# A helical minibinder against the chemotaxis protein CheW

A proline set in a strand, with valines and isoleucines around it, marks this site on the bacterial chemotaxis protein CheW. Loops carrying charged residues border the hydrophobic patch.

Target sequence: MKTLADALKEFEVLSFEIDEQALAFDVDNIEMVIEKSDITPVPKSRHFVEGVINLRGRIIPVVNLAKILGISFDEQKMKSIIVARTKDVEVGFLVDRVLGVLRITENQLDLTNVSDKFGKKSKGLVKTDGRLIIYLDIDKIIEEITVKEGV

Starting binder, 89 residues: MSVAEEIIEAVYKFLEKHFDNKFLVEVLVGYAKEIVKNSKHVSKDILRYVNFLEALGNIFGIDIDEKDLEKLRKLVEEKRGELDEEAKN

The two are predicted to dock like this:
């Protein structure tokens, strides 16, 4: 049994949606959430790349998170970009909409991998009243898209 | 030519070689120029930019020659003192 202090520890996640599927990232990696803006296409890029945006002088690649996860999406519904950073890499994740920050406790987490489809991209599930939220590993997702394929 | 101009020229040649998209090359060169012009820590931020180019190439599916990338990193490291001193003026 974990200590009582560990059992009461709260975690913050940014909850968002793609085609009615609730998903979450750890808040720690999130720099900002912006409304979808003019994305400059990059021809001949990988299938999940939407392009780049200029965010206050910074060039940020924008990627379609639904394509990375292999889940259904409606391009017309994708109205938000979650800007995340790990180490030296900033990435914008195109999603439908952000639902907000949730404070969750460890006993709301199911860290067993309940979906083989997502593999290491998922940490598990967040269980709230009346819904399940897919808890994503944003560090792993960024790592996988930023390494050279076949290396 | 200045150290900053030398670095920008090296960045431009690297981008032209690997990024088969003239508009993207100009946007990325522009980003490097903004760092040189506006950054408080030019050499540190240019090195971060070079690491970003590797990540960006991988995101786009571009096969970047690692030897060229390392050559660019070494040039920035070699010129670090001069580059940062130039930026103070």
């Amino acid at each position: 049994m974990k200590t009582l202090a560990d059992a009461l520890k709260e975690f913050e996640v940014l909850s968002f949606e793609i085609d009615e599927q609730a998903l979450a990232f750890d808040v720690d990696n999130i720099e900002m959430v912006i409304e979808k803006s003019d994305i400059t296409p990059v021809p001949k890029s990988r299938h999940f790349v939407e392009g780049v945006i200029n965010l206050r002088g910074r060039i940020i690649p924008v990627v379609n998170l639904a394509k990375i996860l292999g889940i259904s999406f409606d391009e017309q519904k994708m109205k938000s970009i979650i800007v995340a950073r790990t180490k030296d890499v900033e990435v914008g994740f195109l999603v439908d909409r952000v639902l907000g920050v949730l404070r969750i406790t460890e006993n709301q987490l199911d860290l067993t991998n309940v979906s083989d489809k997502f593999g290491k991209k998922s940490k598990g599930l967040v269980k709230t009243d009346g819904r399940l939220i897919i808890y994503l590993d944003i560090d792993k997702i960024i790592e996988e898209i930023t390494v050279k394929e076949g290396v | 030519m200045s150290v900053a101009e030398e670095i920008i020229e090296a960045v431009y040649k690297f981008l032209e070689k690997h990024f088969d998209n003239k508009f993207l090359v100009e946007v990325l060169v522009g980003y490097a120029k903004e760092i040189v012009k506006n950054s408080k820590h030019v050499s540190k931020d240019i090195l971060r930019y070079v690491n970003f180019l590797e990540a960006l190439g991988n995101i786009f599916g571009i096969d970047i020659d690692e030897k060229d990338l390392e050559k660019l990193r070494k040039l920035v490291e070699e010129k670090r003192g001069e580059l940062d001193e130039e930026a103070k003026n």

All structures and effects on binding described here are computed, not measured.

The binder's third helix covers that proline, CheW Pro61, while its second helix lies along CheW Ile59. Each round makes substitutions in the template, meaning the best design so far.

## Helices 2 and 3 and the adjoining loop

Round 1 puts phenylalanine in place of Glu34 and comes out behind in the prediction. This helix 2 glutamate has no steady partner on CheW, and the variant cannot be placed reliably, so the contacts offer no explanation.

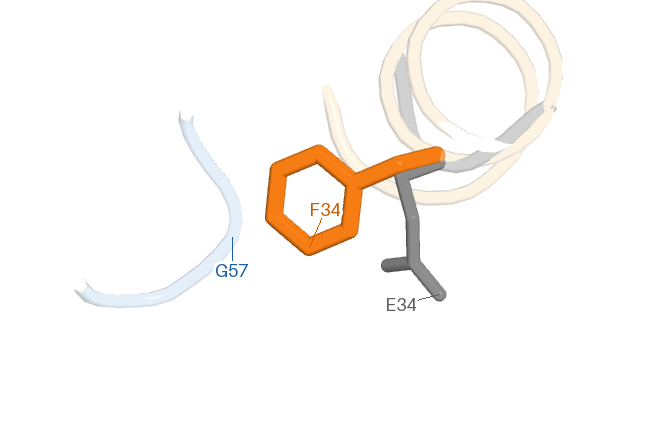
Phenylalanine (orange) in place of Glu34 (gray), overlaid on the template's pose, with CheW Gly57 in blue. Each close-up shows one of several predicted models, with close polar atoms joined by dashes; the description keeps to bonds found in a majority of the models.

Lysine in place of Phe23, also on helix 2, is predicted to be harmful in round 2. The ring makes no lasting target contact, yet without it the binding mode becomes uncertain. A charge may be unwelcome so near the hydrophobic face.

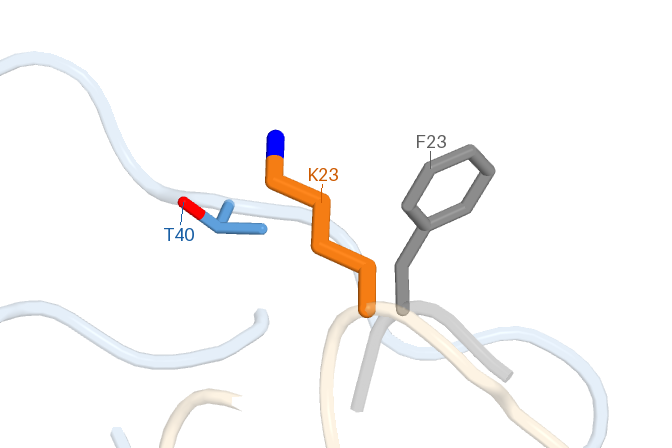
Lysine in place of Phe23, with CheW Thr40.

In round 3, glutamate in place of Gly61 is predicted to be harmless but brings no gain, and it is not kept. The glycine, in the loop after helix 3, only grazes CheW Arg46. The glutamate finds no regular partner, and the binder sits differently.

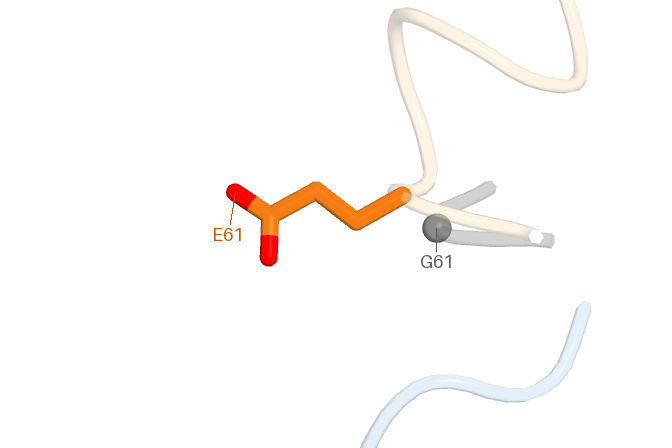
Glutamate in place of Gly61, with the old binder overlaid on the new pose.

With aspartate in place of Phe52, round 4 comes out behind in the prediction. The helix 3 ring rests on CheW Pro61, whereas the variant has no dependable placement. A small carboxylate is probably poor cover for a nonpolar proline.

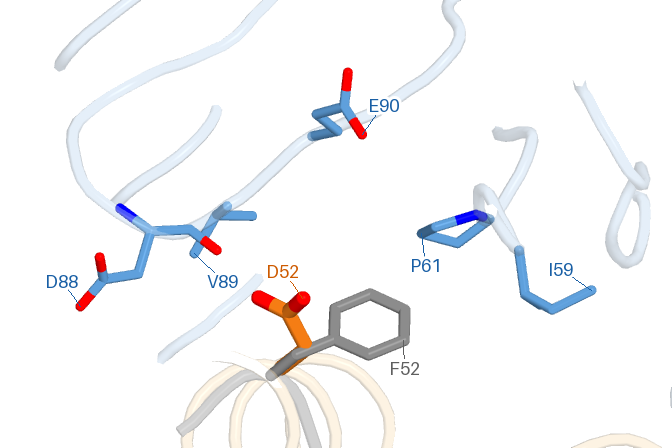
Aspartate in place of Phe52, overlaid on the template's pose, with CheW Ile59, Pro61 and Asp88.

Round 5 tries serine in place of Gly61, which is predicted to be harmful. The glycine's light touch on CheW Arg46 gives way to an ill-defined complex. A strict need for glycine is unlikely, since glutamate is tolerated, and the cause remains unclear.

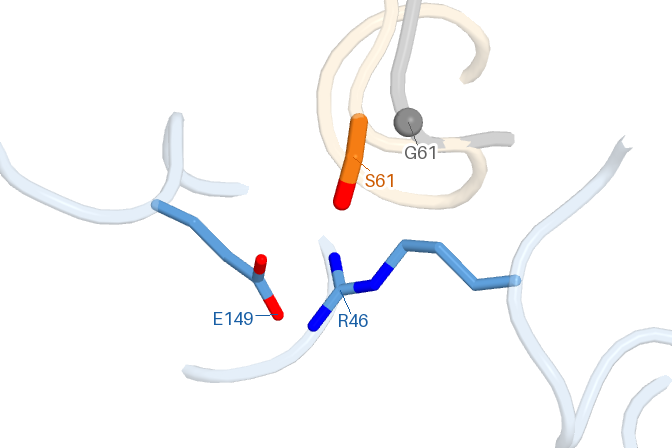
Serine in place of Gly61, overlaid on the template's pose, with CheW Arg46 and Glu149.

Round 6 combines isoleucine in place of Leu24 with leucine in place of Val27 and comes out far ahead in the prediction. Leu24 leans on CheW Val42, while Ile24 only brushes Thr40, Pro41, Val42 and Val52. Position 27 stays against CheW Ile59, where the longer leucine may fill the space better. Elsewhere, binder Glu34 now reaches CheW Gly57, and binder Phe60 leaves CheW Ser45. Neither helix 2 substitution can be credited alone, and both pass into the new template.

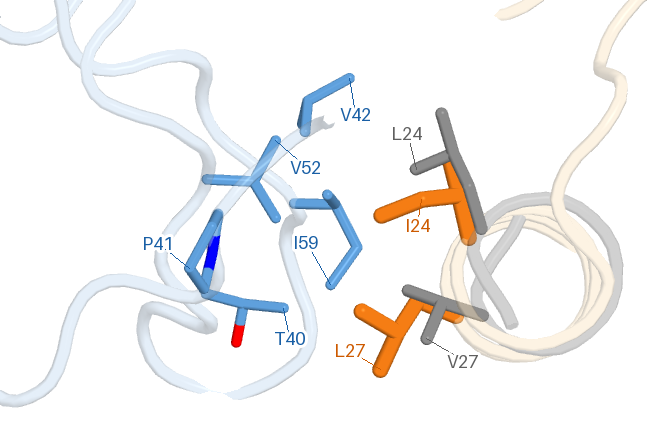
Isoleucine in place of Leu24 and leucine in place of Val27, with CheW Thr40, Pro41, Val42, Val52 and Ile59.

## The face over CheW Ile59 and Pro61

Tryptophan in place of Phe52 and tyrosine in place of Leu56 leave round 7 far behind in the prediction. Both original side chains sit on CheW Pro61. The tyrosine stays there, but the tryptophan lies against CheW Asp88 and Val89, and binder Asn51 loses its hydrogen bond and packing with Asp88. Gains elsewhere, including a salt bridge from binder Asp20 to CheW Lys44, do not compensate. The pair may be too bulky for this surface.

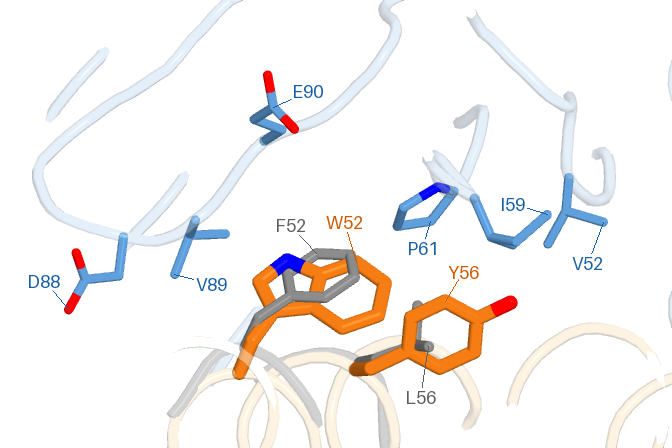
Tryptophan in place of Phe52 and tyrosine in place of Leu56, with CheW Pro61, Asp88 and Val89.

Round 8, with valine in place of Ile24 and glutamate in place of Tyr31, is predicted to be harmful. Position 24 remains in loose contact with CheW Val42 and Val52. The tyrosine lies across CheW Arg58 and Ile59; the glutamate keeps Arg58 but trades packing on Ile59 for a hydrogen bond to its backbone. Reduced nonpolar cover is a plausible cost, and either substitution could contribute.

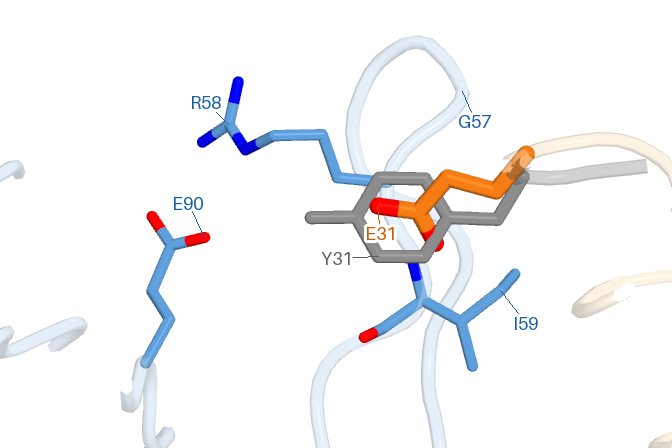
Glutamate in place of Tyr31, with CheW Gly57, Arg58, Ile59 and Glu90.

## Along the CheW loop from Thr40 to Val49

Alanine in place of Asn21 is predicted to be very harmful in round 9. The asparagine, in the loop before helix 2, merely skims CheW Pro43, yet the variant has no clear binding mode. Asparagine often caps the start of a helix, so its role may lie within the binder itself.

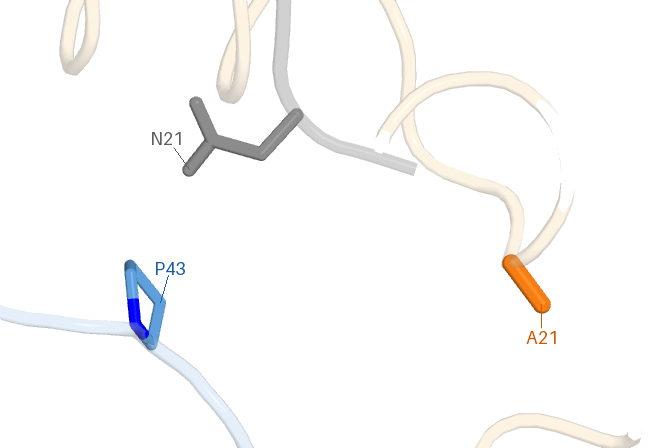
Alanine in place of Asn21, overlaid on the template's pose, with CheW Pro43.

Round 10 puts leucine in place of Phe60 and falls far behind in the prediction. At the end of helix 3, the ring nestles among CheW Val42, Val49 and Val52, while its backbone hydrogen-bonds to that of Arg46. Leucine keeps all of this except Val52, which binder Ile24 takes up. Farther away, binder Tyr31, Glu34 and Ala55 lose their packing on CheW Ile59, Gly57 and Thr146, respectively. The full ring seems to help seat both helices.

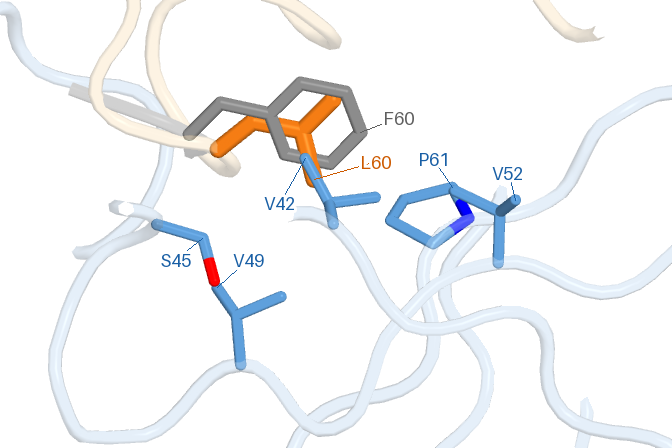
Leucine in place of Phe60, with CheW Val42, Val49 and Val52.

In round 11, alanine in place of Asn58 and tyrosine in place of the binder's Ile59 are together predicted to be very harmful. Asn58 hydrogen-bonds through its backbone to CheW Arg46, bonds to the backbone of Thr146, and lies along Thr146 to Lys148. Binder Ile59 fits against CheW Pro61, Ile145 and Thr146. In the variant the binder shifts, with the alanine holding nothing steadily and the tyrosine just reaching CheW Thr40 and Asn54. Lost polar anchoring, added bulk or both could be responsible.

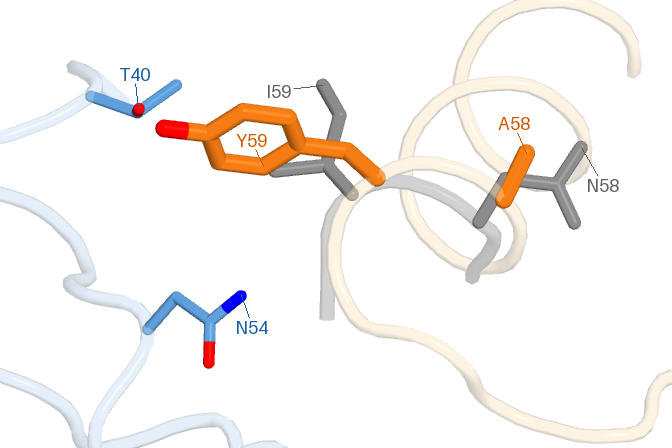
Alanine in place of Asn58 and tyrosine in place of binder Ile59, with CheW Thr40 and Asn54 and the old binder overlaid on the new pose.

## The hydrophobic patch and its rim

Round 12 pairs tyrosine in place of His18 with lysine in place of Arg48 and comes out far behind in the prediction. Position 18, on helix 1, has no steady target contact in either form. Arg48, on helix 3, forms a salt bridge with CheW Asp88 and a hydrogen bond to the backbone of Lys87, despite the like charge of Arg85 nearby. Lysine keeps only the packing against Asp88. This suggests that arginine's branched head matters beyond its charge, though an effect of Tyr18 cannot be excluded.

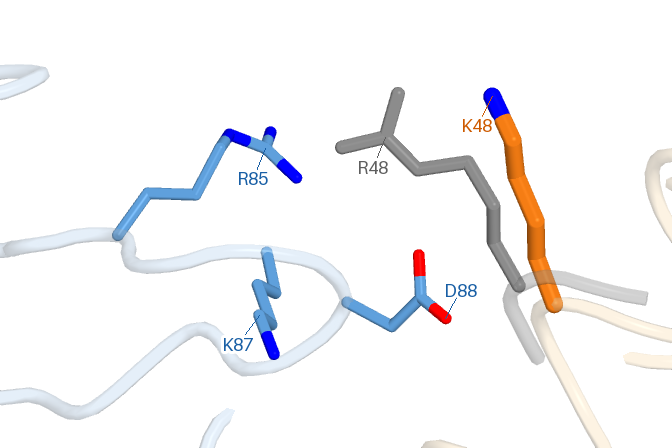
Lysine in place of Arg48, with CheW Arg85, Lys87 and Asp88.

Arginine in place of Phe52 with tyrosine in place of Phe60, in round 13, is predicted to be very harmful. The original rings cover CheW Pro61 and the valine cluster, and the variant finds no convincing placement. Both substitutions bring polar groups to nonpolar surfaces, so either may be at fault.

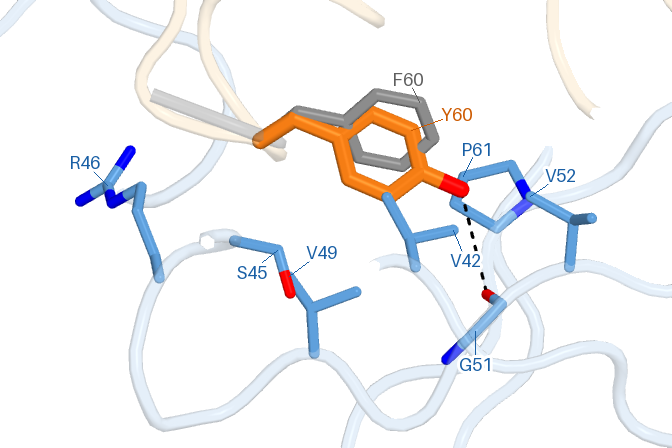
Tyrosine in place of Phe60, with CheW Val42, Arg46, Val49 and Val52.

With serine in place of Met1, round 14 comes out behind in the prediction. Neither residue engages CheW from the binder's N terminus. Binder Tyr31 exchanges CheW Ile59 for Gly57, which binder Glu34 no longer touches, but the contacts do not show how the substitution causes this.

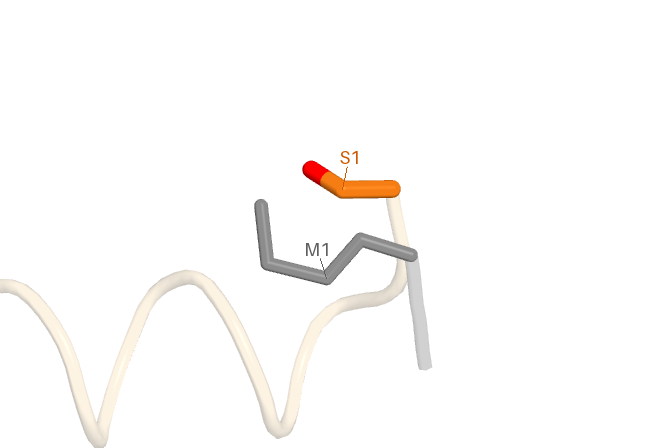
Serine in place of Met1, with no CheW residue near enough to draw.

Round 15 brings leucine in place of Phe23 and histidine in place of Phe60, and lands far behind in the prediction. In this template Phe23 rests on CheW Thr40 and Phe60 sits among the valines; the variant's position is uncertain. A smaller, more polar ring at 60 would plausibly fit poorly, although the two effects are not separated.

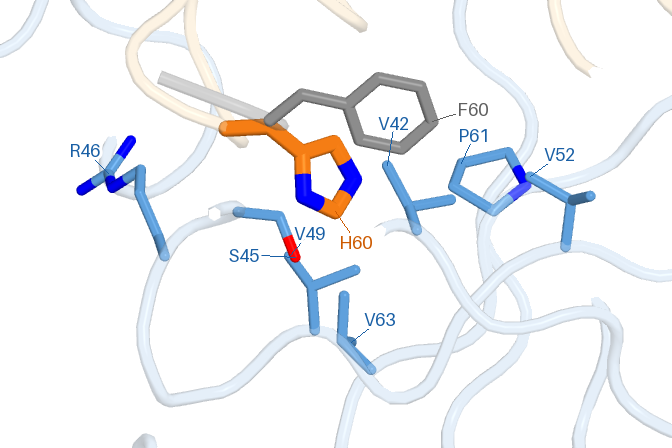
Histidine in place of Phe60, overlaid on the template's pose, with CheW Val42, Val49 and Val52.

Round 16 returns to phenylalanine in place of Glu34, which comes out ahead in the prediction and is kept. The glutamate touches only CheW Gly57, whereas the ring covers Arg56 as well, and binder Ile24 settles onto CheW Val42. Glycine leaves its backbone exposed, which can suit a flat ring. The same substitution is predicted to be harmful in round 1, so its value appears to depend on Ile24, Leu27 or both, which may bring position 34 within reach of this loop.

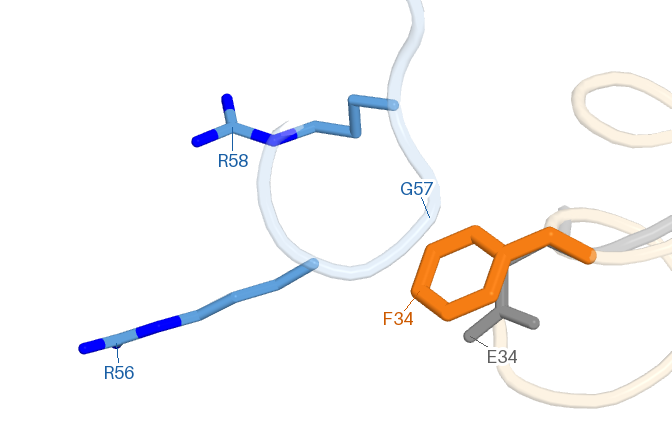
Phenylalanine in place of Glu34, with CheW Arg56, Gly57 and Arg58.

## The whole interface

The best design of the series carries Ile24, Leu27 and Phe34, and comes out far ahead of the start in the prediction, with a confidently modelled interface.

Final sequence: MSVAEEIIEAVYKFLEKHFDNKFIVELLVGYAKFIVKNSKHVSKDILRYVNFLEALGNIFGIDIDEKDLEKLRKLVEEKRGELDEEAKN

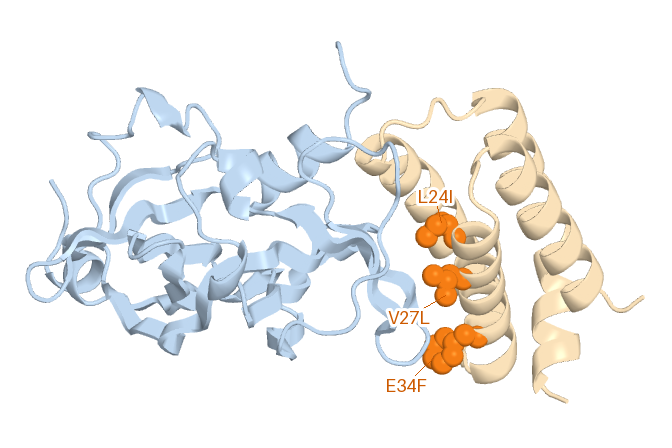
The final complex, with CheW in pale blue, the binder in pale orange and the side chains that differ from the start as orange spheres.

On helix 3, the predictions favor a closely fitted nonpolar core: Phe52, Leu56 and Ile59 around CheW Pro61, and Phe60 among CheW Val42, Val49 and Val52. They also favor keeping its polar flanks, with Arg48 and Asn51 at CheW Asp88 and Asn58 at the backbone of CheW Thr146.

On helix 2, they favor Ile24 paired with Leu27, tyrosine at 31 over CheW Arg58 and Ile59, and, once that pair is present, phenylalanine at 34 against CheW Arg56 and Gly57.

They argue against charge at binder position 52, enlarging 52 and 56 together, and even the conservative leucine at 60. Sparse contact does not make a position free to change, since the tested replacements of Met1, Asn21 and Phe23 are all predicted to be harmful.